# Nanobody mutations at the surface of a DUF2513 protein

Target, a DUF2513 domain-containing protein from Betaproteobacteria (possibly one domain of it): MTRDMDLVREILLAIDGHERGYAPQQMKFEGFTDEQIGYHVYILGQAGLLEVADASSIDGSSPKAIPINLTWAGHEFLANAREQSHWLQAKKLMKGAGEGSFQIWQSVLTKVVMNSLGL

Starting binder, a 121-residue nanobody: QVQLQESGGGLVQPGGSLRLSCAASGRILSDYDASWFRQAPGKEREFVATATAVYDRRFYADSVQGRFTVSRDNAKNTVYLQMNSLKPEDTAVYYCAITFKLGPGDYERYWGQGTQVTVSS

The predicted pose of the binder on its target:
């Protein structure tokens, strides 16, 4: 299953936008399956962007987790990825470089935000 | 090593109730997540409910929300699943699991052997 950075952003936005600090009980995103969402929550937990509870089965399905809350690092990433215009600019830059690591995504987003501030 | 033993399964009519228990023994870390899974014949094992160590947050699968309640008694290292308004589709082997979070993305999980729940008229 391929990591989708749009789904990563949508998950973080939905949790951040919830009226409580804890994640909503359910999340649905058009164009993404429940299996994709559960898998992305799992790997966001591995990356330290979310606190999660492991909900993986041993029966050969995809790893999955339930989101609990954004971590500090999750909020830091989202701060640079929240604005749609910044996100689209970052995606354009990443498309020119090919698929990149998460560290490259963070650097590109930081530069896009700094440029928008005239820095 | 941790060992888990489920109990409280059985045969029940639709609309009935059962309470499952899971006794944990061995080397128990204080901060563990407690979960229930189930597996119907010919299906993958599916998530049912979890109670987290921190803040005692509880999460349920859509199919059981409002009918099942997960709880735990840390003094007895025992996990419970109260199942109300049971339906034939709840028929499965129910497994308890405990998970120790060792770090970001670093989990250690232990499984019980399962207890059969059959909901049939």
């Amino acid at each position: 299953m391929t990591r989708d950075m749009d789904l990563v952003r949508e998950i973080l936005l939905a949790i951040d936008g919830h009226e409580r600090g804890y994640a909503p009980q359910q999340m649905k995103f058009e164009g993404f399956t429940d299996e994709q969402i559960g898998y992305h929550v799992y790997i966001l937990g591995q990356a330290g962007l979310l606190e999660v509870a492991d909900a993986s089965s041993i029966d050969g399905s995809s790893p999955k987790a339930i989101p609990i809350n954004l971590t500090w690092a999750g909020h830091e990433f989202l701060a640079n990825a929240r604005e749609q215009s910044h996100w689209l600019q970052a995606k354009k830059l990443m498309k020119g470089a090919g698929e990149g690591s998460f560290q490259i995504w963070q650097s590109v987003l930081t530069k896009v935000v700094m440029n928008s501030l005239g820095l | 090593q941790v060992q888990l033993q489920e109990s409280g399964g059985g045969l029940v009519q639709p609309g009935g109730s059962l309470r499952l228990s899971c006794a944990a023994s061995g080397r128990i870390l204080s901060d563990y997540d407690a979960s229930w899974f189930r597996q119907a014949p010919g299906k993958e094992r599916e998530f049912v409910a979890t109670a987290t160590a921190v803040y005692d947050r509880r999460f349920y699968a859509d199919s059981v929300q409002g009918r099942f309640t997960v709880s735990r008694d840390n003094a007895k290292n025992t996990v419970y699943l109260q199942m109300n308004s049971l339906k034939p589709e709840d028929t499965a082997v129910y497994y308890c699991a405990i998970t120790f979070k060792l770090g970001p993305g670093d989990y250690e999980r232990y499984w019980g052997q399962g207890t059969q729940v059959t909901v049939s008229s």

The site on the target comprised helical residues including Tyr42 and Gln46, strand residues Glu51 to Asp54 and Ile66 to Ile68, and loops that included Tyr22 to Gln26 and Ala55 to Asp59. Residues were numbered sequentially along each chain, not by an antibody scheme. All structures and outcomes described here were predicted from a model and remain unverified by experiment.

The starting binder had no reliable placement on the target. Each mutant was built on, and compared with, the best design so far.

## Positions across the CDR loops

For F59H in CDR2 with P104N in CDR3, predicted affinity was compromised. These mutations made an aromatic ring more polar and removed a backbone-constraining proline. Neither parent nor mutant had a dependable pose, so no contact explained the decline.

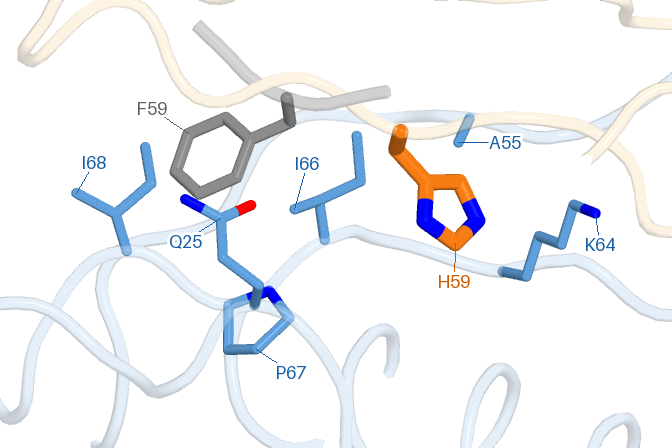
F59H with target Gln25, Lys64 and Ile66, showing the old side chain in gray, the new one in orange and target residues in blue. Only one of the repeated predictions is pictured each time, with dashes for its possible hydrogen bonds; the text counts only contacts that most of the models share.

In this binder, T52G was predicted to hinder binding. Glycine removed a branched CDR2 side chain and may have loosened the loop, but the placement remained too uncertain to tell.

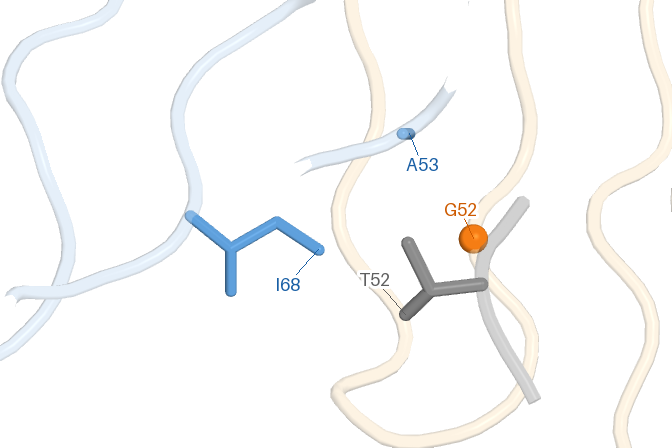
T52G with target Ala53 and Ile68.

With R57Q and G105Y included, the binder was expected to underperform the best design so far. CDR2 lost a positive charge and CDR3 gained a bulky ring, without a defined interface emerging.

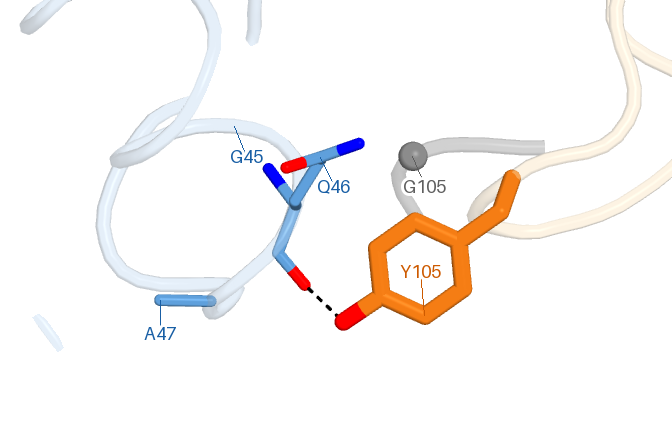
G105Y with target Gly45, Gln46 and Ala47.

Predicted affinity also fell for D33S with Y55D. The pair removed an acid from CDR1 and replaced a CDR2 aromatic with one, and again there were no reliable contacts to interpret.

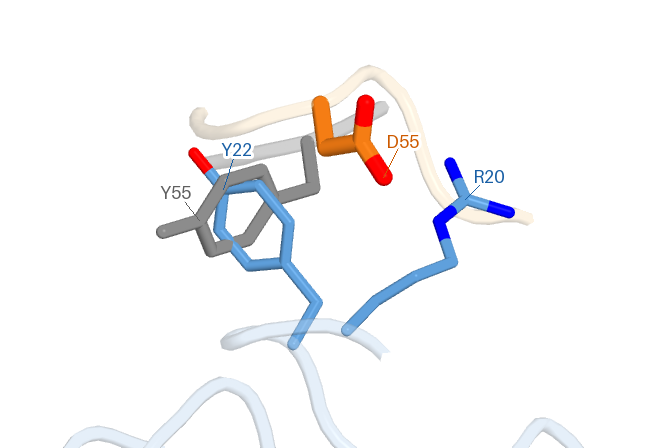
Y55D with target Arg20 and Tyr22, the old binder overlaid on the new pose.

K101G was roughly neutral for predicted binding. The lysine it removed from CDR3 had no established placement, and the glycine made no consistent contact with the target. Lys101 was retained.

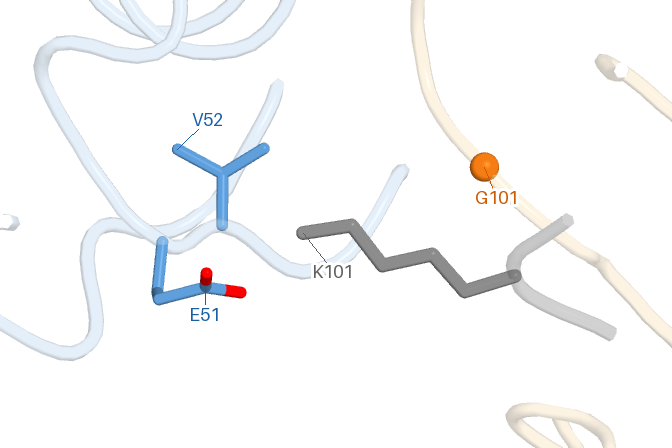
K101G with target Glu51 and Val52.

A binder carrying F59Y and R109L was expected to trail the best design so far. Adding a hydroxyl in CDR2 and exchanging a CDR3 charge for a hydrophobic group left the pose unresolved.

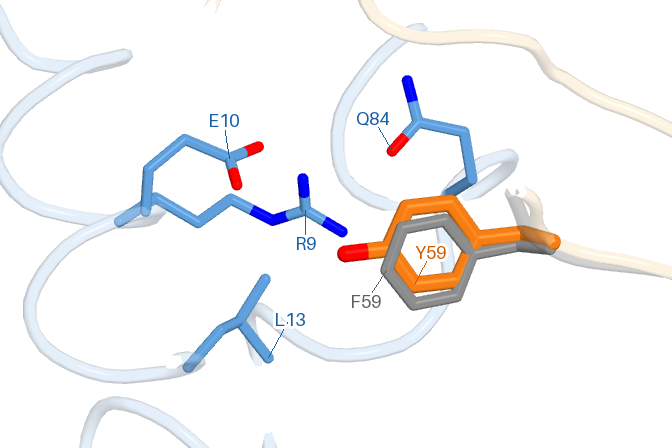
F59Y with target Arg9, Glu10, Leu13 and Gln84, the old binder overlaid on the new pose.

For R58K with G105A, computed affinity was reduced. Both changes were modest, preserving a CDR2 charge and adding a methyl group in CDR3, and the uncertain structure offered no explanation. The starting sequence remained the best design so far.

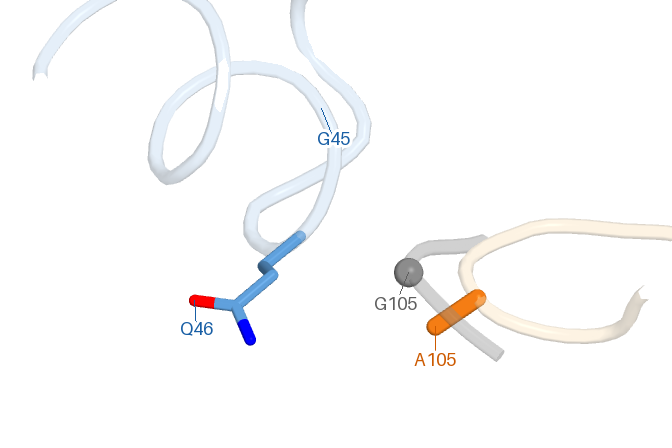
G105A with target Gly45 and Gln46.

Together, T52V and R57F helped predicted binding. The binder now adopted a defined pose in which its Val52 packed against target Ile68 and its Phe57 against target Tyr22 and Ile68. Replacing a hydroxyl and a charged side chain with nonpolar groups plausibly suited this hydrophobic patch, although neither mutation could be credited alone. Both were carried forward.

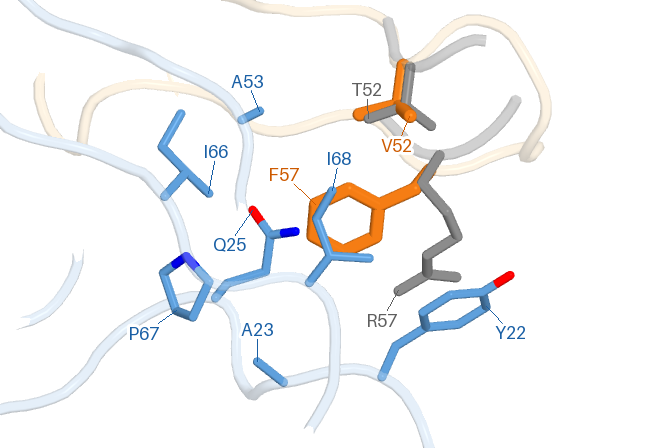
R57F and T52V with target Tyr22, Ala53, Ile66 and Ile68.

## Around target Asp54 and Gln25

With R109K, the binder was predicted to outbind the best design so far. In CDR3, Arg109 had formed a salt bridge with target Asp54, packed against it and hydrogen-bonded to the backbone of target Asp54 and Ser56. Lysine kept only the salt bridge. The contacts therefore did not explain the gain, though they suggested that a positive charge mattered more here than arginine's larger head group. The mutation was kept.

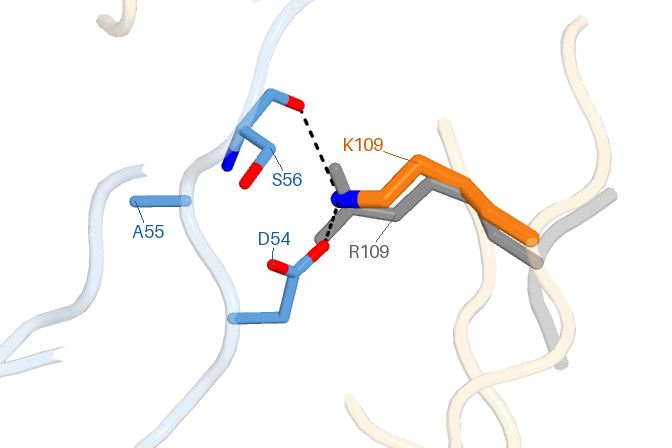
R109K with target Asp54, Ala55 and Ser56.

Predicted affinity improved with F59N. Binder Phe59 had packed against target Gln25 and Ile66, whereas asparagine retained the Ile66 contact and hydrogen-bonded to the Gln25 backbone. The backbone of binder Tyr60 also gained a hydrogen bond to target Gln26, while binder Glu44 stopped packing against target Asp59. A small amide probably matched the polar edge of the Gln25 loop better than a ring did. Asn59 was carried forward.

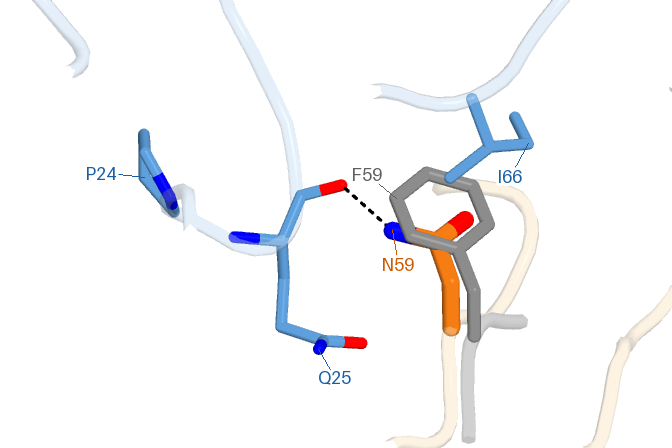
F59N with target Pro24, Gln25 and Ile66.

Combining R58H and G105L severely hindered modelled binding. The backbone hydrogen bond from binder Arg58 to target Gln25 gave way to a marginal histidine contact. Binder Gly105 had only grazed target Tyr42 and Gln46, and leucine packed against Gln46.

Elsewhere, binder Phe47, Thr50 and Val52 gained packing against target Lys64, Ile66 and Ala53, respectively. However, binder Tyr60 lost its backbone bond to target Gln25, binder Asp62 left target Gln26, and binder Tyr107 left target Tyr42. The added packing apparently could not offset these losses.

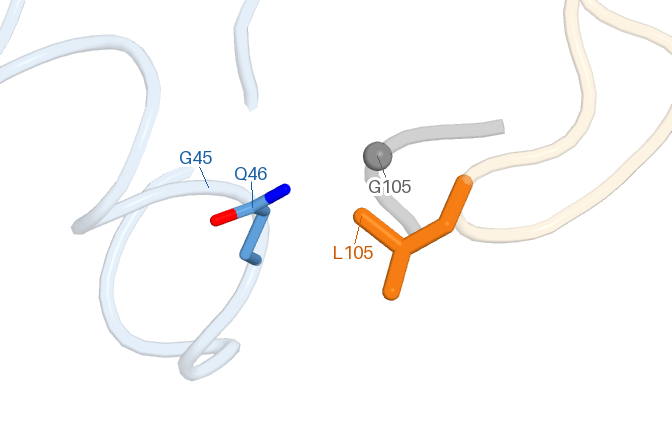
G105L with target Gly45 and Gln46.

## Around target Tyr22 and Tyr42

With F57W and G105L included, the binder was expected to fall far behind the best design so far. Tryptophan kept the contact with target Tyr22 but lay against Ala23 and Gln25 instead of Ile68. Binder Glu44 came close to the like-charged target Asp59. As in the previous mutant, binder Leu105 packed on target Gln46 and binder Tyr107 lost target Tyr42. This recurrence suggested that bulk at position 105 displaced CDR3 from the helix, although G105L was never tested alone.

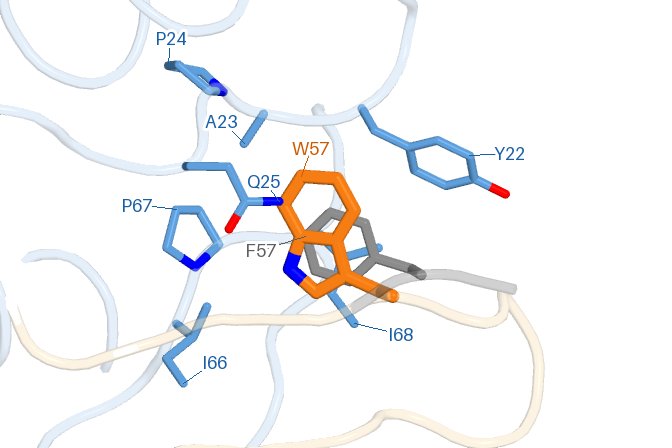
F57W with target Tyr22, Ala23, Gln25 and Ile68.

For F57L with Y107A, predicted affinity was heavily compromised. Binder Phe57 had packed on target Tyr22 and Ile68, and binder Tyr107 on target Tyr42 and Asp54. Without these rings, the binder no longer had a reliable pose. Aromatic packing probably anchored it, but the separate contributions could not be resolved.

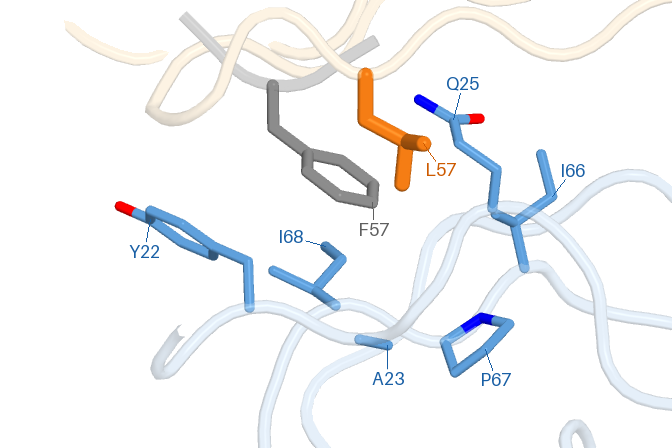
F57L with target Tyr22, Ile66 and Ile68.

## Around target Ala53 and Ile66

The pair D33L and R58S strongly hindered predicted binding. In CDR1, leucine packed against target Ala53, which aspartate had only brushed. Serine preserved the backbone hydrogen bond from binder position 58 to target Gln25. Yet binder Val52 lost target Ile68, and binder Tyr60 lost its backbone bond to Gln25. Either mutation might have shifted CDR2, at a cost that the new hydrophobic contact did not repay.

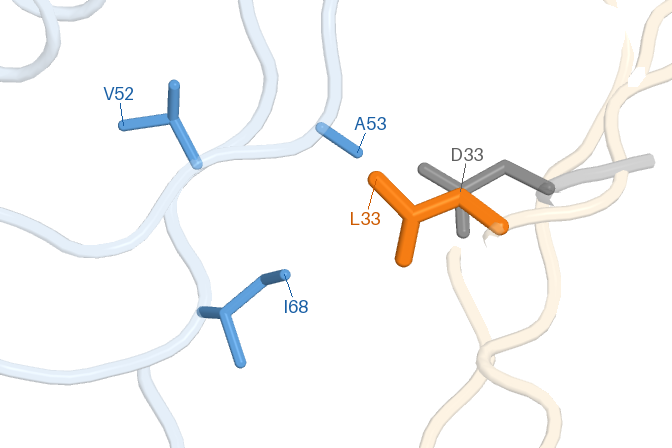
D33L with target Val52, Ala53 and Ile68.

Carrying N59P, the binder was expected to perform far below the best design so far. Proline still packed on target Ile66 but lost asparagine's hydrogen bond to the Gln25 backbone. The backbone bonds from binder Arg58 to target Gln25, and from binder Tyr60 to Gln25 and Gln26, also disappeared, while binder Arg45 gained packing on target Ser57. Proline has no backbone NH and restricts chain geometry, so it probably distorted the whole hydrogen-bonded segment.

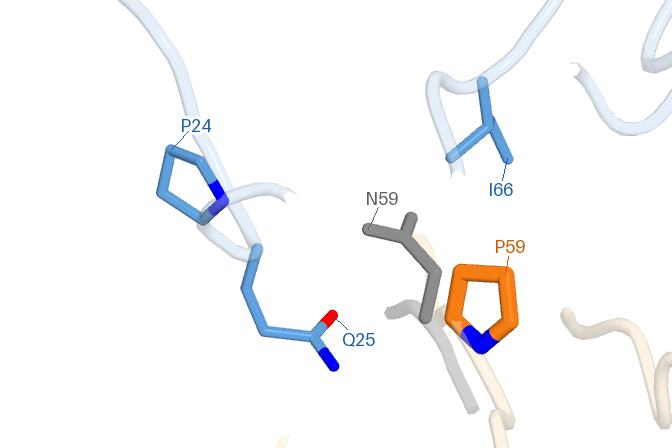
N59P with target Pro24, Gln25 and Ile66.

## The target helix and the Ile68 patch

Computed affinity dropped sharply for G105D. Glycine had sat at the fringe of target Tyr42 and Gln46, and with aspartate the binder lost its defined pose. Every replacement tried here, whether tyrosine, alanine, leucine or aspartate, belonged to a mutant with weaker predicted binding, though only aspartate was tested alone. The loop may have needed glycine's small size or backbone freedom.

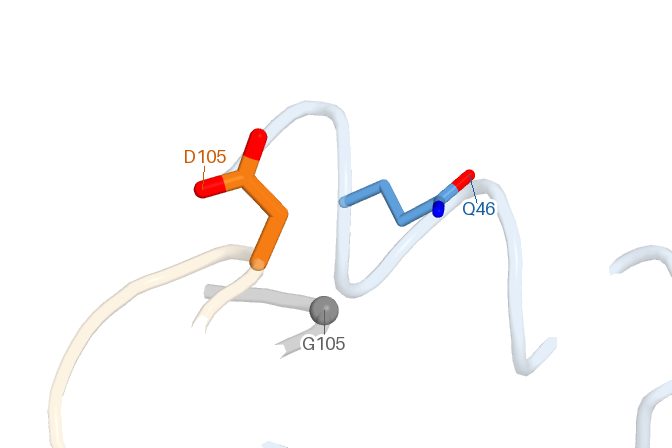
G105D with target Gln46.

V52K hindered predicted binding. Lysine packed against target Ile68 as valine had, and binder Phe57 gained a contact with target Ile66, so lost packing was not the explanation. Placing a flexible, charged side chain on a nonpolar patch without an acidic partner was a plausible cost.

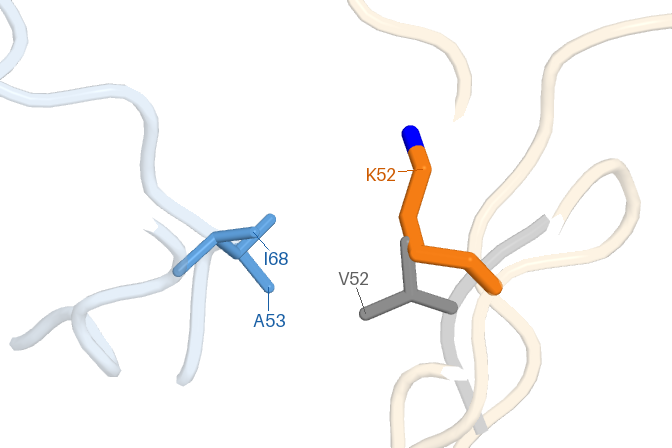
V52K with target Ala53 and Ile68.

With Y55T and Y107F, the binder was predicted to surpass the best design so far. In CDR2, Tyr55 had packed against target Tyr22, which threonine scarcely reached. In CDR3, phenylalanine preserved tyrosine's packing on target Tyr42 and Asp54. The hydroxyl at position 107 and the ring at position 55 thus appeared dispensable, but the contacts neither explained the gain nor assigned it to one mutation. Both were kept.

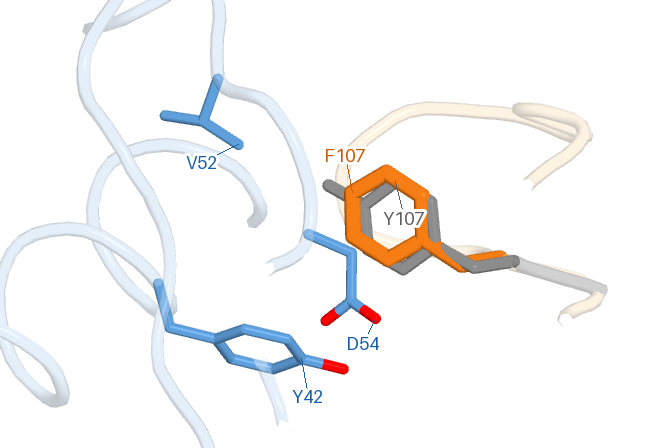
Y107F with target Tyr42, Val52 and Asp54.

## The complete interface

The best design overall carried T52V, Y55T, R57F, F59N, Y107F and R109K. Its predicted binding was far better than that of the starting nanobody, and its interface was modelled with confidence.

Final binder: QVQLQESGGGLVQPGGSLRLSCAASGRILSDYDASWFRQAPGKEREFVATAVAVTDFRNYADSVQGRFTVSRDNAKNTVYLQMNSLKPEDTAVYYCAITFKLGPGDFEKYWGQGTQVTVSS

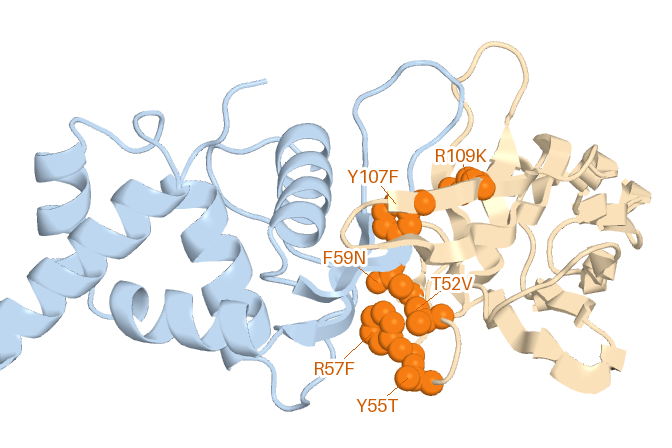
The whole final complex, with the target in pale blue, the binder in pale orange and side chains that differ from the start as orange spheres.

In CDR2, the predictions favored a compact nonpolar residue at position 52 against target Ile68 and phenylalanine at 57 against target Tyr22 and Ile68. They favored asparagine at 59, within a stretch from Arg58 to Tyr60 that hydrogen-bonded to target Gln25 and Gln26. In CDR3, they favored glycine at 105, an aromatic ring at 107 against target Tyr42 and Asp54, and lysine at 109, which paired with Asp54 and in the final model also bonded to the target Ser56 backbone. Binder Lys101 formed a salt bridge with target Glu51, although its importance was not tested once the pose was defined.

The unmutated framework completed the interface. Binder Phe37, Arg45, Phe47 and Trp111 engaged the target loop from Ala55 to Asp59, and binder Asp62 and Gln65 met target Gln26. Binder Glu44 remained near target Asp59, a possible source of repulsion.

The predictions disfavored lysine or glycine at binder position 52, proline at 59, aspartate and probably other side chains at 105, and removing the rings at 57 and 107 together. Extra hydrophobic packing was not favored when it came at the expense of the Gln25 hydrogen bonds or the contacts with target Ile68 and Tyr42.